Minibinder variants against DndE

The target is the bacterial DNA sulfur modification protein DndE.

Target sequence: MSELTLQRIPFTTEADNRLRLLKSRTGITPNILCRLGFCLSLEEVGVPELLPEDYKQGREINRYTLLGKDDLIYVSLLLVRLQRDNISLDKVNDMFLAHVHRGIELLSARVKNVSNVGTLCQLTVLI

Starting binder sequence: SEQELKESKEMLAYLQREARGFKARAPDIIEAGDPEAAVAFAITITLVEVYEERIQLLEEALAQ

The predicted pose of the binder on its target:
């Protein structure tokens, strides 16, 4: 039975830079921002692109630090999304990275031109 | 500011109520295979974390 086996989560240099900007604009810990972005990606239409094979790595975050106490909730949601997308569960590591990175891009786009947490609340209105 | 703190605490209380409602139904949501409800739950618990952090920052700033 396939499961998420990554213990250290690599981020591209681009994602790393976006997280620094998000932290600067919101004051919110990057781990929490990643969790929020990940959820936005799980809502997004379409399968996210895999990381390029030759990406330049920025920061690396331990899985426990990134996902926190609700680790299994986020992993369970990923597995559900993979089944909806008809993606083999043995690709769970690759798809986790894809959703994390798309999540950062989605969150960055929503935070553009703002610099406070009040605007972050508006980012999550799903209406 | 004190107004920002008040608004953040009100939002946190709202999100905590929503999260408790989701937690009570989480097993059923997962078994039913309702992905929209499941993601909404994850967003809600993540937003609780956001507002807890925001409130801590605002309280520290006002205490100076």
């Amino acid at each position: 039975m396939s499961e998420l086996t990554l213990q250290r989560i690599p981020f591209t240099t681009e994602a790393d830079n976006r997280l620094r900007l998000l932290k600067s604009r919101t004051g919110i810990t990057p781990n929490i921002l990643c969790r929020l972005g990940f959820c936005l990606s799980l809502e997004e239409v379409g399968v996210p692109e895999l990381l390029p094979e030759d990406y330049k790595q920025g920061r690396e975050i331990n899985r426990y630090t990134l996902l926190g106490k609700d680790d299994l909730i986020y992993v369970s949601l990923l597995l559900v999304r993979l089944q909806r997308d008809n993606i083999s569960l043995d690709k769970v590591n690759d798809m986790f990275l894809a959703h994390v990175h798309r999540g950062i891009e989605l969150l960055s786009a929503r935070v553009k031109n703002v610099s406070n947490v009040g605007t972050l609340c508006q980012l999550t209105v799903l209406i | 500011s004190e107004q920002e703190l008040k608004e953040s605490k009100e939002m946190l209380a709202y999100l905590q109520r929503e999260a408790r409602g989701f937690k009570a139904r989480a097993p059923d949501i997962i078994e039913a295979g309702d992905p929209e409800a499941a993601v909404a739950f994850a967003i809600t618990i993540t937003l609780v974390e956001v507002y807890e952090e925001r409130i801590q920052l605002l309280e520290e700033a006002l205490a100076q």

All structures and effects on binding described here come from computational prediction, not from laboratory measurement.

The first variant, T46F in the binder's second helix, is a predicted regression from the starting design, which serves as the reference. T46 lies against target R35 and L36 and hydrogen bonds to target Y74. Phenylalanine is much larger and lacks the hydroxyl, which may be why the model no longer places the binder with confidence.

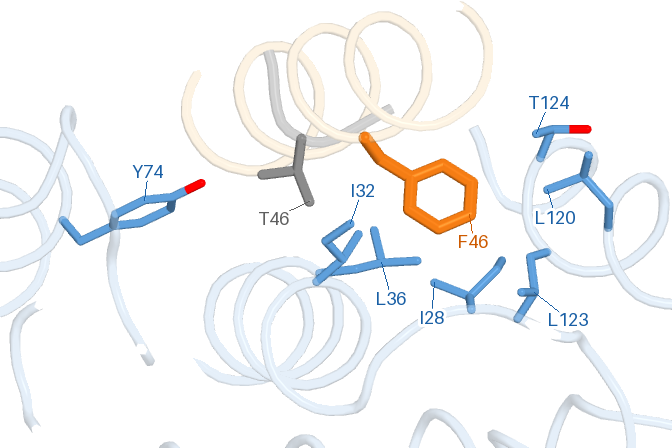
T46F near target I32, L36 and Y74, with the old side chain in gray, the new one in orange and target residues in blue. Dashes in these pictures mark polar contacts in a single prediction; the description keeps to bonds found in a majority of the models.

The call for L57M is that predicted binding is flat. Leucine and methionine both rest against target loop residue G27 from late in helix 2, so either greasy side chain seems adequate. The reference keeps L57.

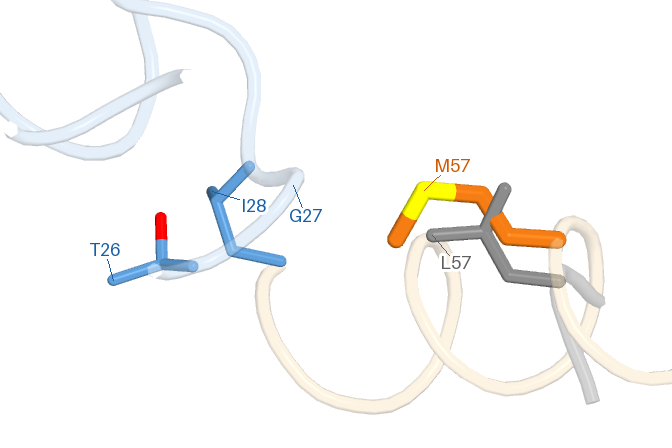
L57M beside target T26, G27 and I28.

Against the reference, A42I likely loses heavily on predicted binding. A42, on helix 2, only grazes target C39, Y74 and L77, and isoleucine leaves no reliable bound arrangement. The light contact apparently does not mean there is room for a branched side chain.

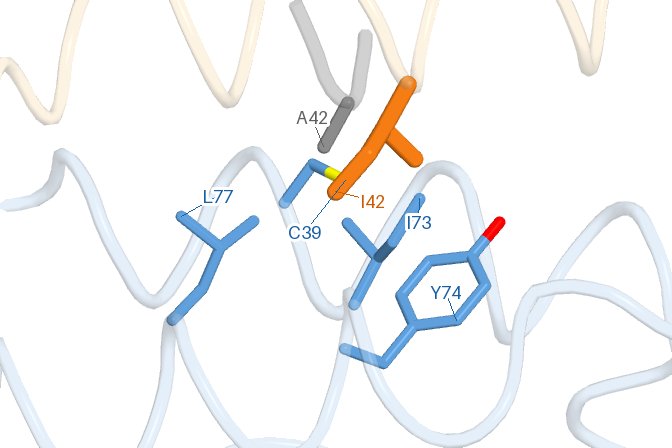
A42I among target C39, I73, Y74 and L77.

The E53Q variant is modelled as a better binder than the reference. On helix 2, E53 touches target I28 and hydrogen bonds to both the backbone and side chain of target T29. Glutamine keeps all this and also settles against target T29 and I32, although binder L47 loses target T124. A neutral amide may suit this partly nonpolar spot better than a charge does. E53Q is carried forward.

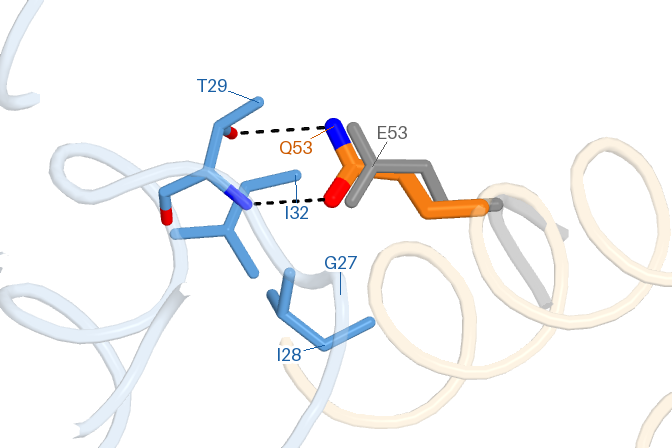
E53Q with target G27, I28, T29 and I32.

Should Q53R be adopted, the target is expected to be held far more weakly. The fit of Q53 against target I28, T29 and I32 gives way to an uncertain complex. Arginine is longer, and its side chain donates hydrogen bonds without accepting them, so it probably cannot reproduce the pairing with T29.

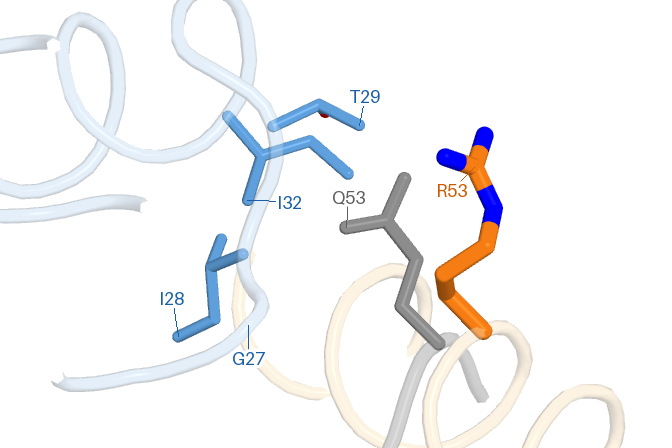
Q53R beside target I28, T29 and I32.

A42Y with I45M rates as a heavy loser for predicted binding. In the reference, A42 brushes target C39, I73, Y74 and L77, while I45, a helical turn along, meets target D70. The variant cannot be docked reliably. Crowding by tyrosine would agree with the A42I result, but the two substitutions are not separated here.

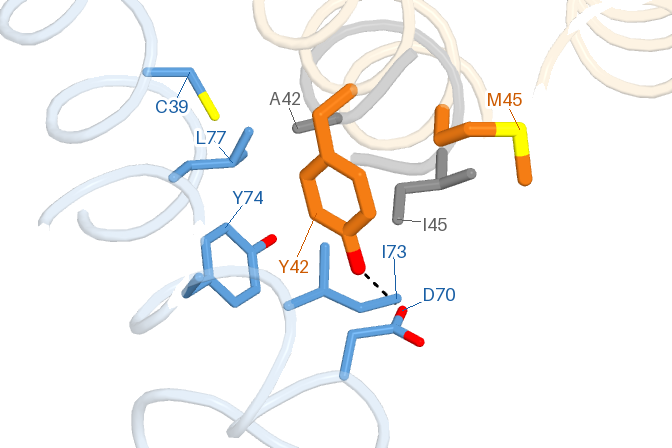
A42Y and I45M with target C39, D70, I73, Y74 and L77.

R54I, on helix 2, registers as a computed regression from the reference. Both arginine and isoleucine lean on target V117, so the contacts do not explain the loss. R54 stays.

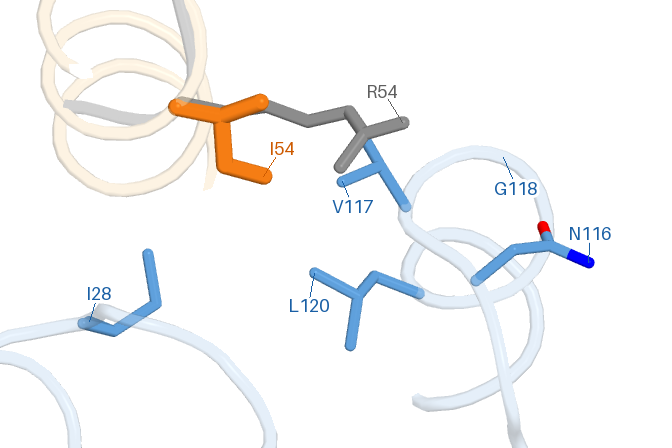
R54I near target I28, V117 and L120.

For Y51A, the prediction is that binding is about level. The helix 2 tyrosine touches target C121, whereas alanine touches target L120. Binder M11 gains target L120 and T124, binder V39 gains target C39, and binder I45 loses target D70. The new contacts may offset the missing ring, and the reference is unchanged.

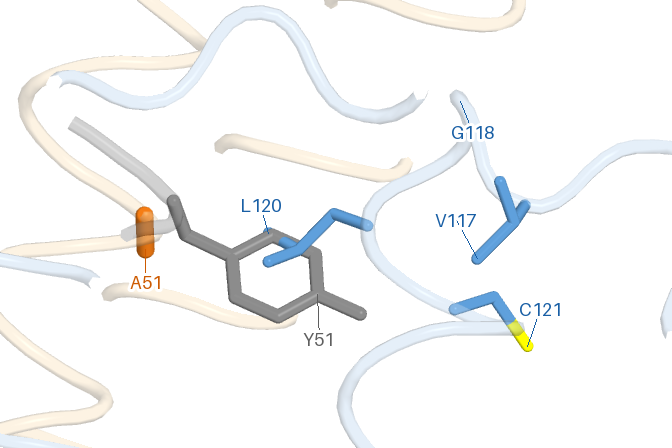
Y51A near target V117, L120 and C121.

Compared with the reference, T46W likely loses by a wide margin in modelled binding. Threonine fits against target R35 and L36 while bonding to target Y74, but tryptophan yields no trustworthy placement. Together with T46F, this suggests a site too tight for an aromatic ring.

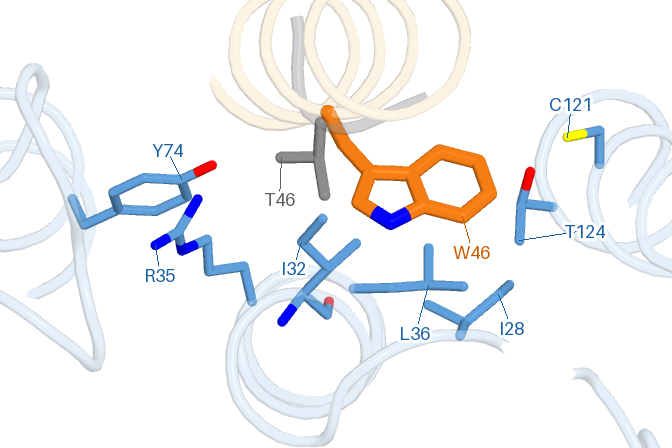
T46W among target I32, R35, L36 and Y74.

The Q53A variant is predicted to be a far worse binder than the reference. A methyl group cannot supply glutamine's hydrogen bonds to target T29 or match its reach toward target I28 and I32, and the binder's position becomes uncertain. Removing the original charge is evidently not enough at this position.

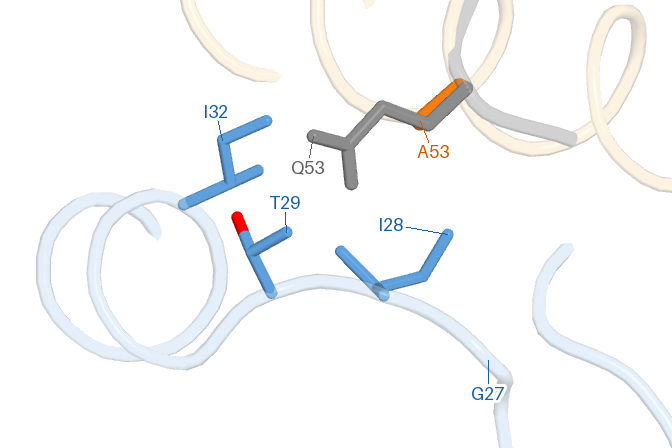
Q53A with target I28, T29 and I32.

With P35H adopted, the target is expected to be held far more tightly. At the start of helix 2, proline contacts only target R84, while histidine lies along target V80, R81 and R84. Its larger, polar ring plausibly covers more of this target helix while tolerating the charged surroundings. P35H joins E53Q in the reference.

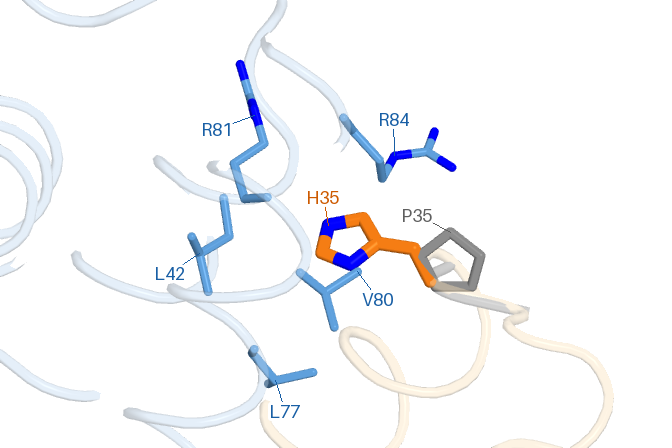
P35H beside target V80, R81 and R84.

I43F counts as a loser for predicted binding. In the middle of helix 2, I43 touches target C39 and E43, and phenylalanine extends this to target L36 and L40. Binder F41 and I45 gain target I73, but binder V39 loses target L77 and binder L47 loses target L36. The ring may win its extra surface at its neighbours' expense, and the variant is set aside.

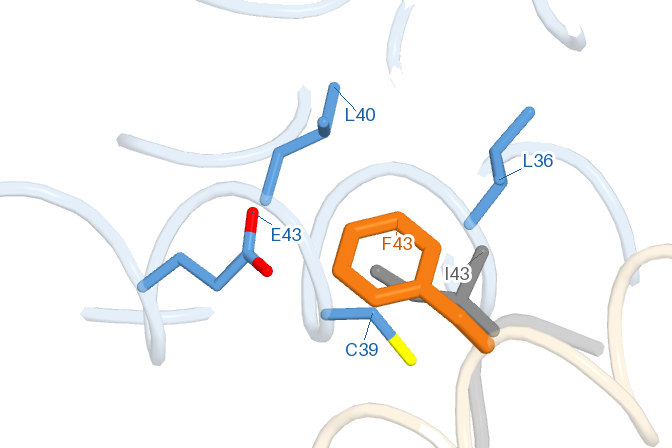
I43F with target L36, C39, L40 and E43.

T46S with L57M is a large predicted regression from the reference. Serine keeps the hydrogen bond to target Y74 and the contact with target L36 but gives up target R35, and M57 has no lasting contact where leucine met target G27. Binder H35 loses target R81 and binder Q53 loses target I28, while binder F41 gains target I73. Since L57M was neutral earlier, suspicion falls on the loss of threonine's methyl group, though T46S is not tested alone.

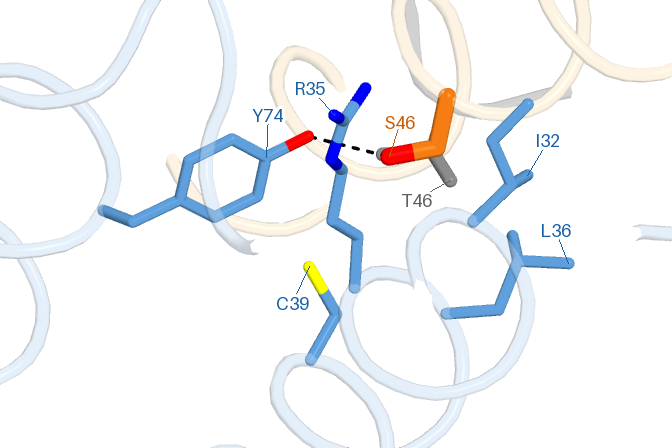
T46S near target R35, L36, C39 and Y74.

The call for E49A is that computed binding is down. E49, on helix 2, touches target I32 and forms a salt bridge with target R35, but also sits near the like-charged target D70. Alanine retains only the I32 contact. Elsewhere, the backbone of binder G33 bonds to target R84, binder F41 gains target I73, and binder H35 loses target R81. The salt bridge seems to be worth more than relief from the repulsion.

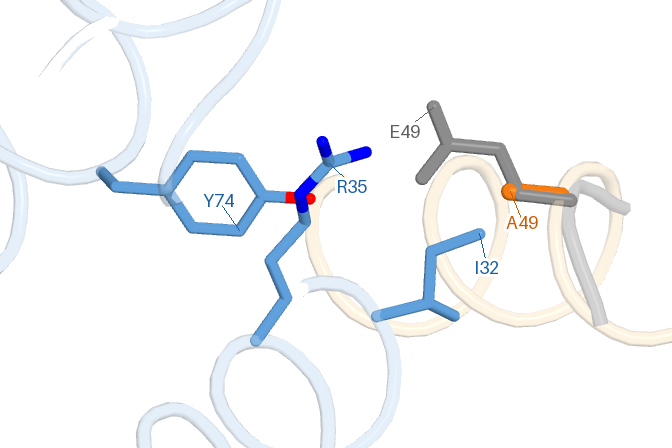
E49A with target I32, R35 and Y74.

Against the reference, Q53L likely loses badly on predicted binding. Leucine is close to glutamine in size, but it forfeits the hydrogen bonds and merely skims target G27, T29 and I32. Binder E49 and L57 also slip away from target I32 and G27, respectively. The polar link to T29 appears to anchor this end of helix 2.

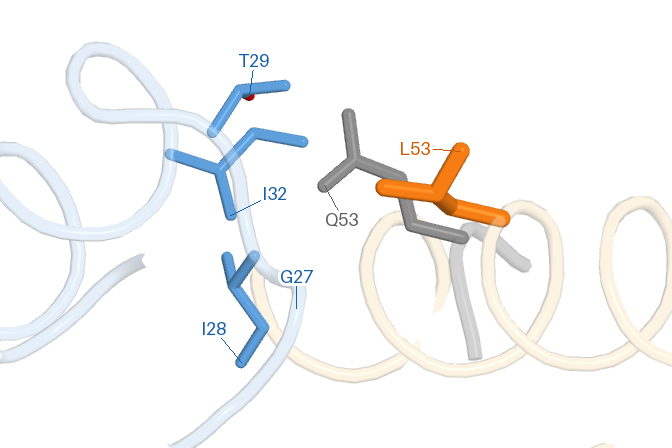
Q53L beside target G27, I28, T29 and I32.

The variant combining I43F and E49D is modelled as a better binder than the reference. F43 adds target L36, L40 and I127 to isoleucine's contacts with C39 and E43. The shorter D49 keeps target I32 and the salt bridge to target R35 without sitting close to target D70. On binder helix 1, K23 now pairs with D70 and touches target I73, and I30 reaches target S76, although binder H35 loses target V80 and R81 and binder V39 loses target L77. Because I43F alone fared worse, E49D makes the difference in this setting, perhaps by easing repulsion, but its effect without F43 is unknown. Both substitutions are carried forward.

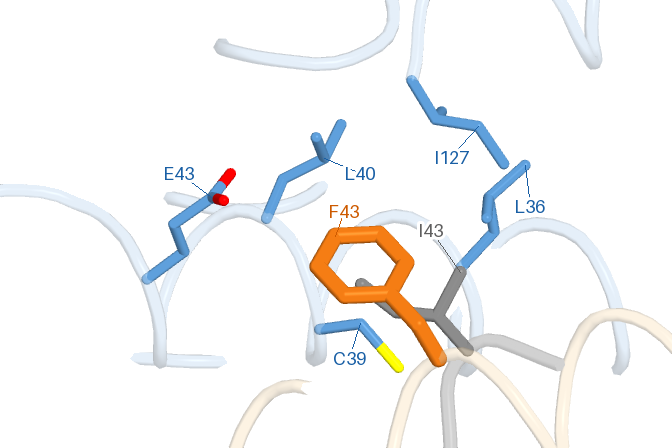
I43F among target L36, C39, L40, E43 and I127.

Should D49E and L57M be adopted together, the predicted hold on the target is far weaker. Glutamate preserves the contacts with target I32 and R35, while methionine only grazes target T26 and G27. Binder K23 and I30 lose their links to target D70, I73 and S76, though binder L47 gains target T124 and binder V50 gains target I28. The result fits a preference for aspartate when F43 is present, but L57M may share the blame.

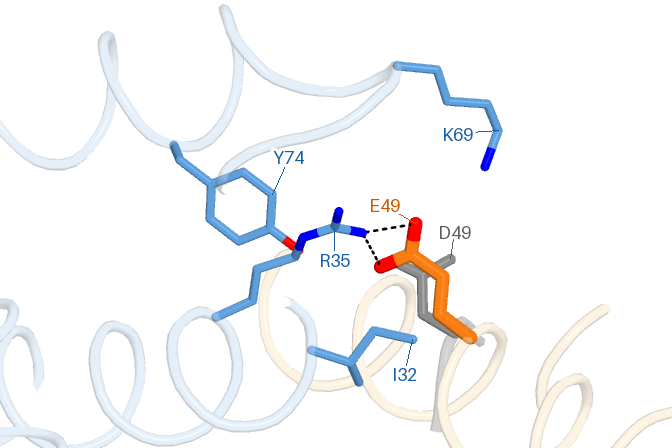
D49E with target I32, R35, K69 and Y74.

D34P rates as a heavy loser for computed binding. D34, in the loop before helix 2, lightly touches target V80, and proline makes no consistent contact. Binder K23, A38 and F41 lose target I73, V80 and L77, respectively, while binder H35, L47 and V50 gain target R81, T124 and I32. Proline's rigid backbone may reshape the turn and shift how both helices meet the target.

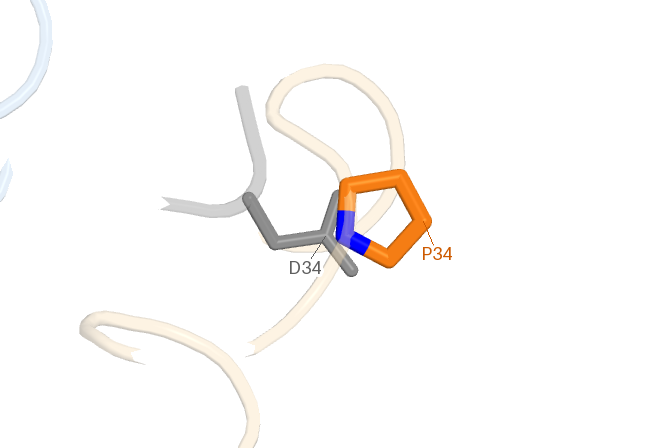
D34P, with no target residue near enough to be drawn.

F43Y with V50K, both on helix 2, is a large predicted regression from the reference. Tyrosine stays against target C39 and E43 and hydrogen bonds to E43, but loses target L36, L40 and I127. Lysine lies against target I32, where valine only brushed target I28, I32 and L36. Binder H35 gains target L42, while binder I30, A38 and F41 lose target S76, V80 and L77. Each substitution brings a polar group to a largely nonpolar surface, so either could be responsible.

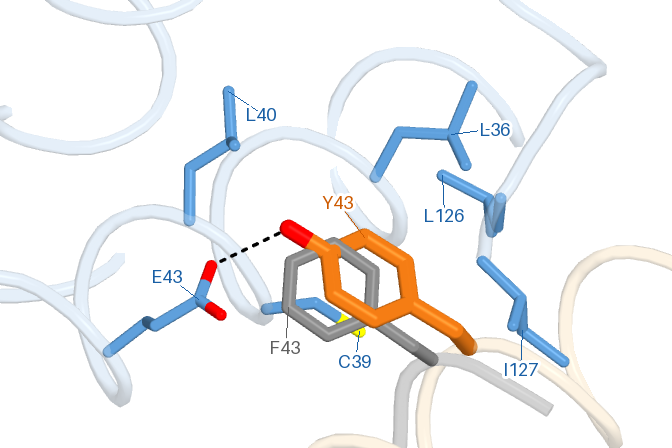
F43Y near target L36, C39, L40, E43 and I127.

The best design overall carries P35H, I43F, E49D and E53Q. It is predicted to bind far better than the starting design, and its interface is modelled with confidence.

Final binder sequence: SEQELKESKEMLAYLQREARGFKARAPDIIEAGDHEAAVAFAFTITLVDVYEQRIQLLEEALAQ

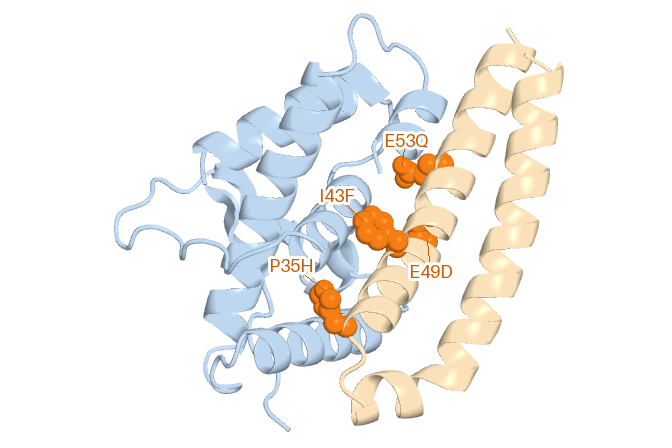
The whole final complex, with the target in pale blue, the binder in pale orange and the side chains that differ from the start as orange spheres.

The predictions favor a binder whose second helix carries most of the interface, with polar anchors set among nonpolar contacts. They prefer glutamine at binder position 53 for hydrogen bonds to target T29, threonine at 46 to bond with target Y74 in a snug site, and histidine over proline at 35, beside target R84. An acid at 49 pairs with target R35, and the best combination is aspartate there with phenylalanine at 43, which covers target L36, C39, L40 and I127. Binder I30, A38, F41 and I45 supply nonpolar contact along the target helix from I73 to V80, supported by a salt bridge from binder K23 to target D70.

Binder position 42 is best left as alanine and 54 as arginine, while Y51A and L57M each make little predicted difference alone. The predictions disfavor bulk at 42 or 46, arginine, alanine or leucine at 53, loss of the acid at 49, and proline at loop position 34. They also disfavor phenylalanine at 43 alongside glutamate at 49, T46S paired with L57M, and F43Y paired with V50K.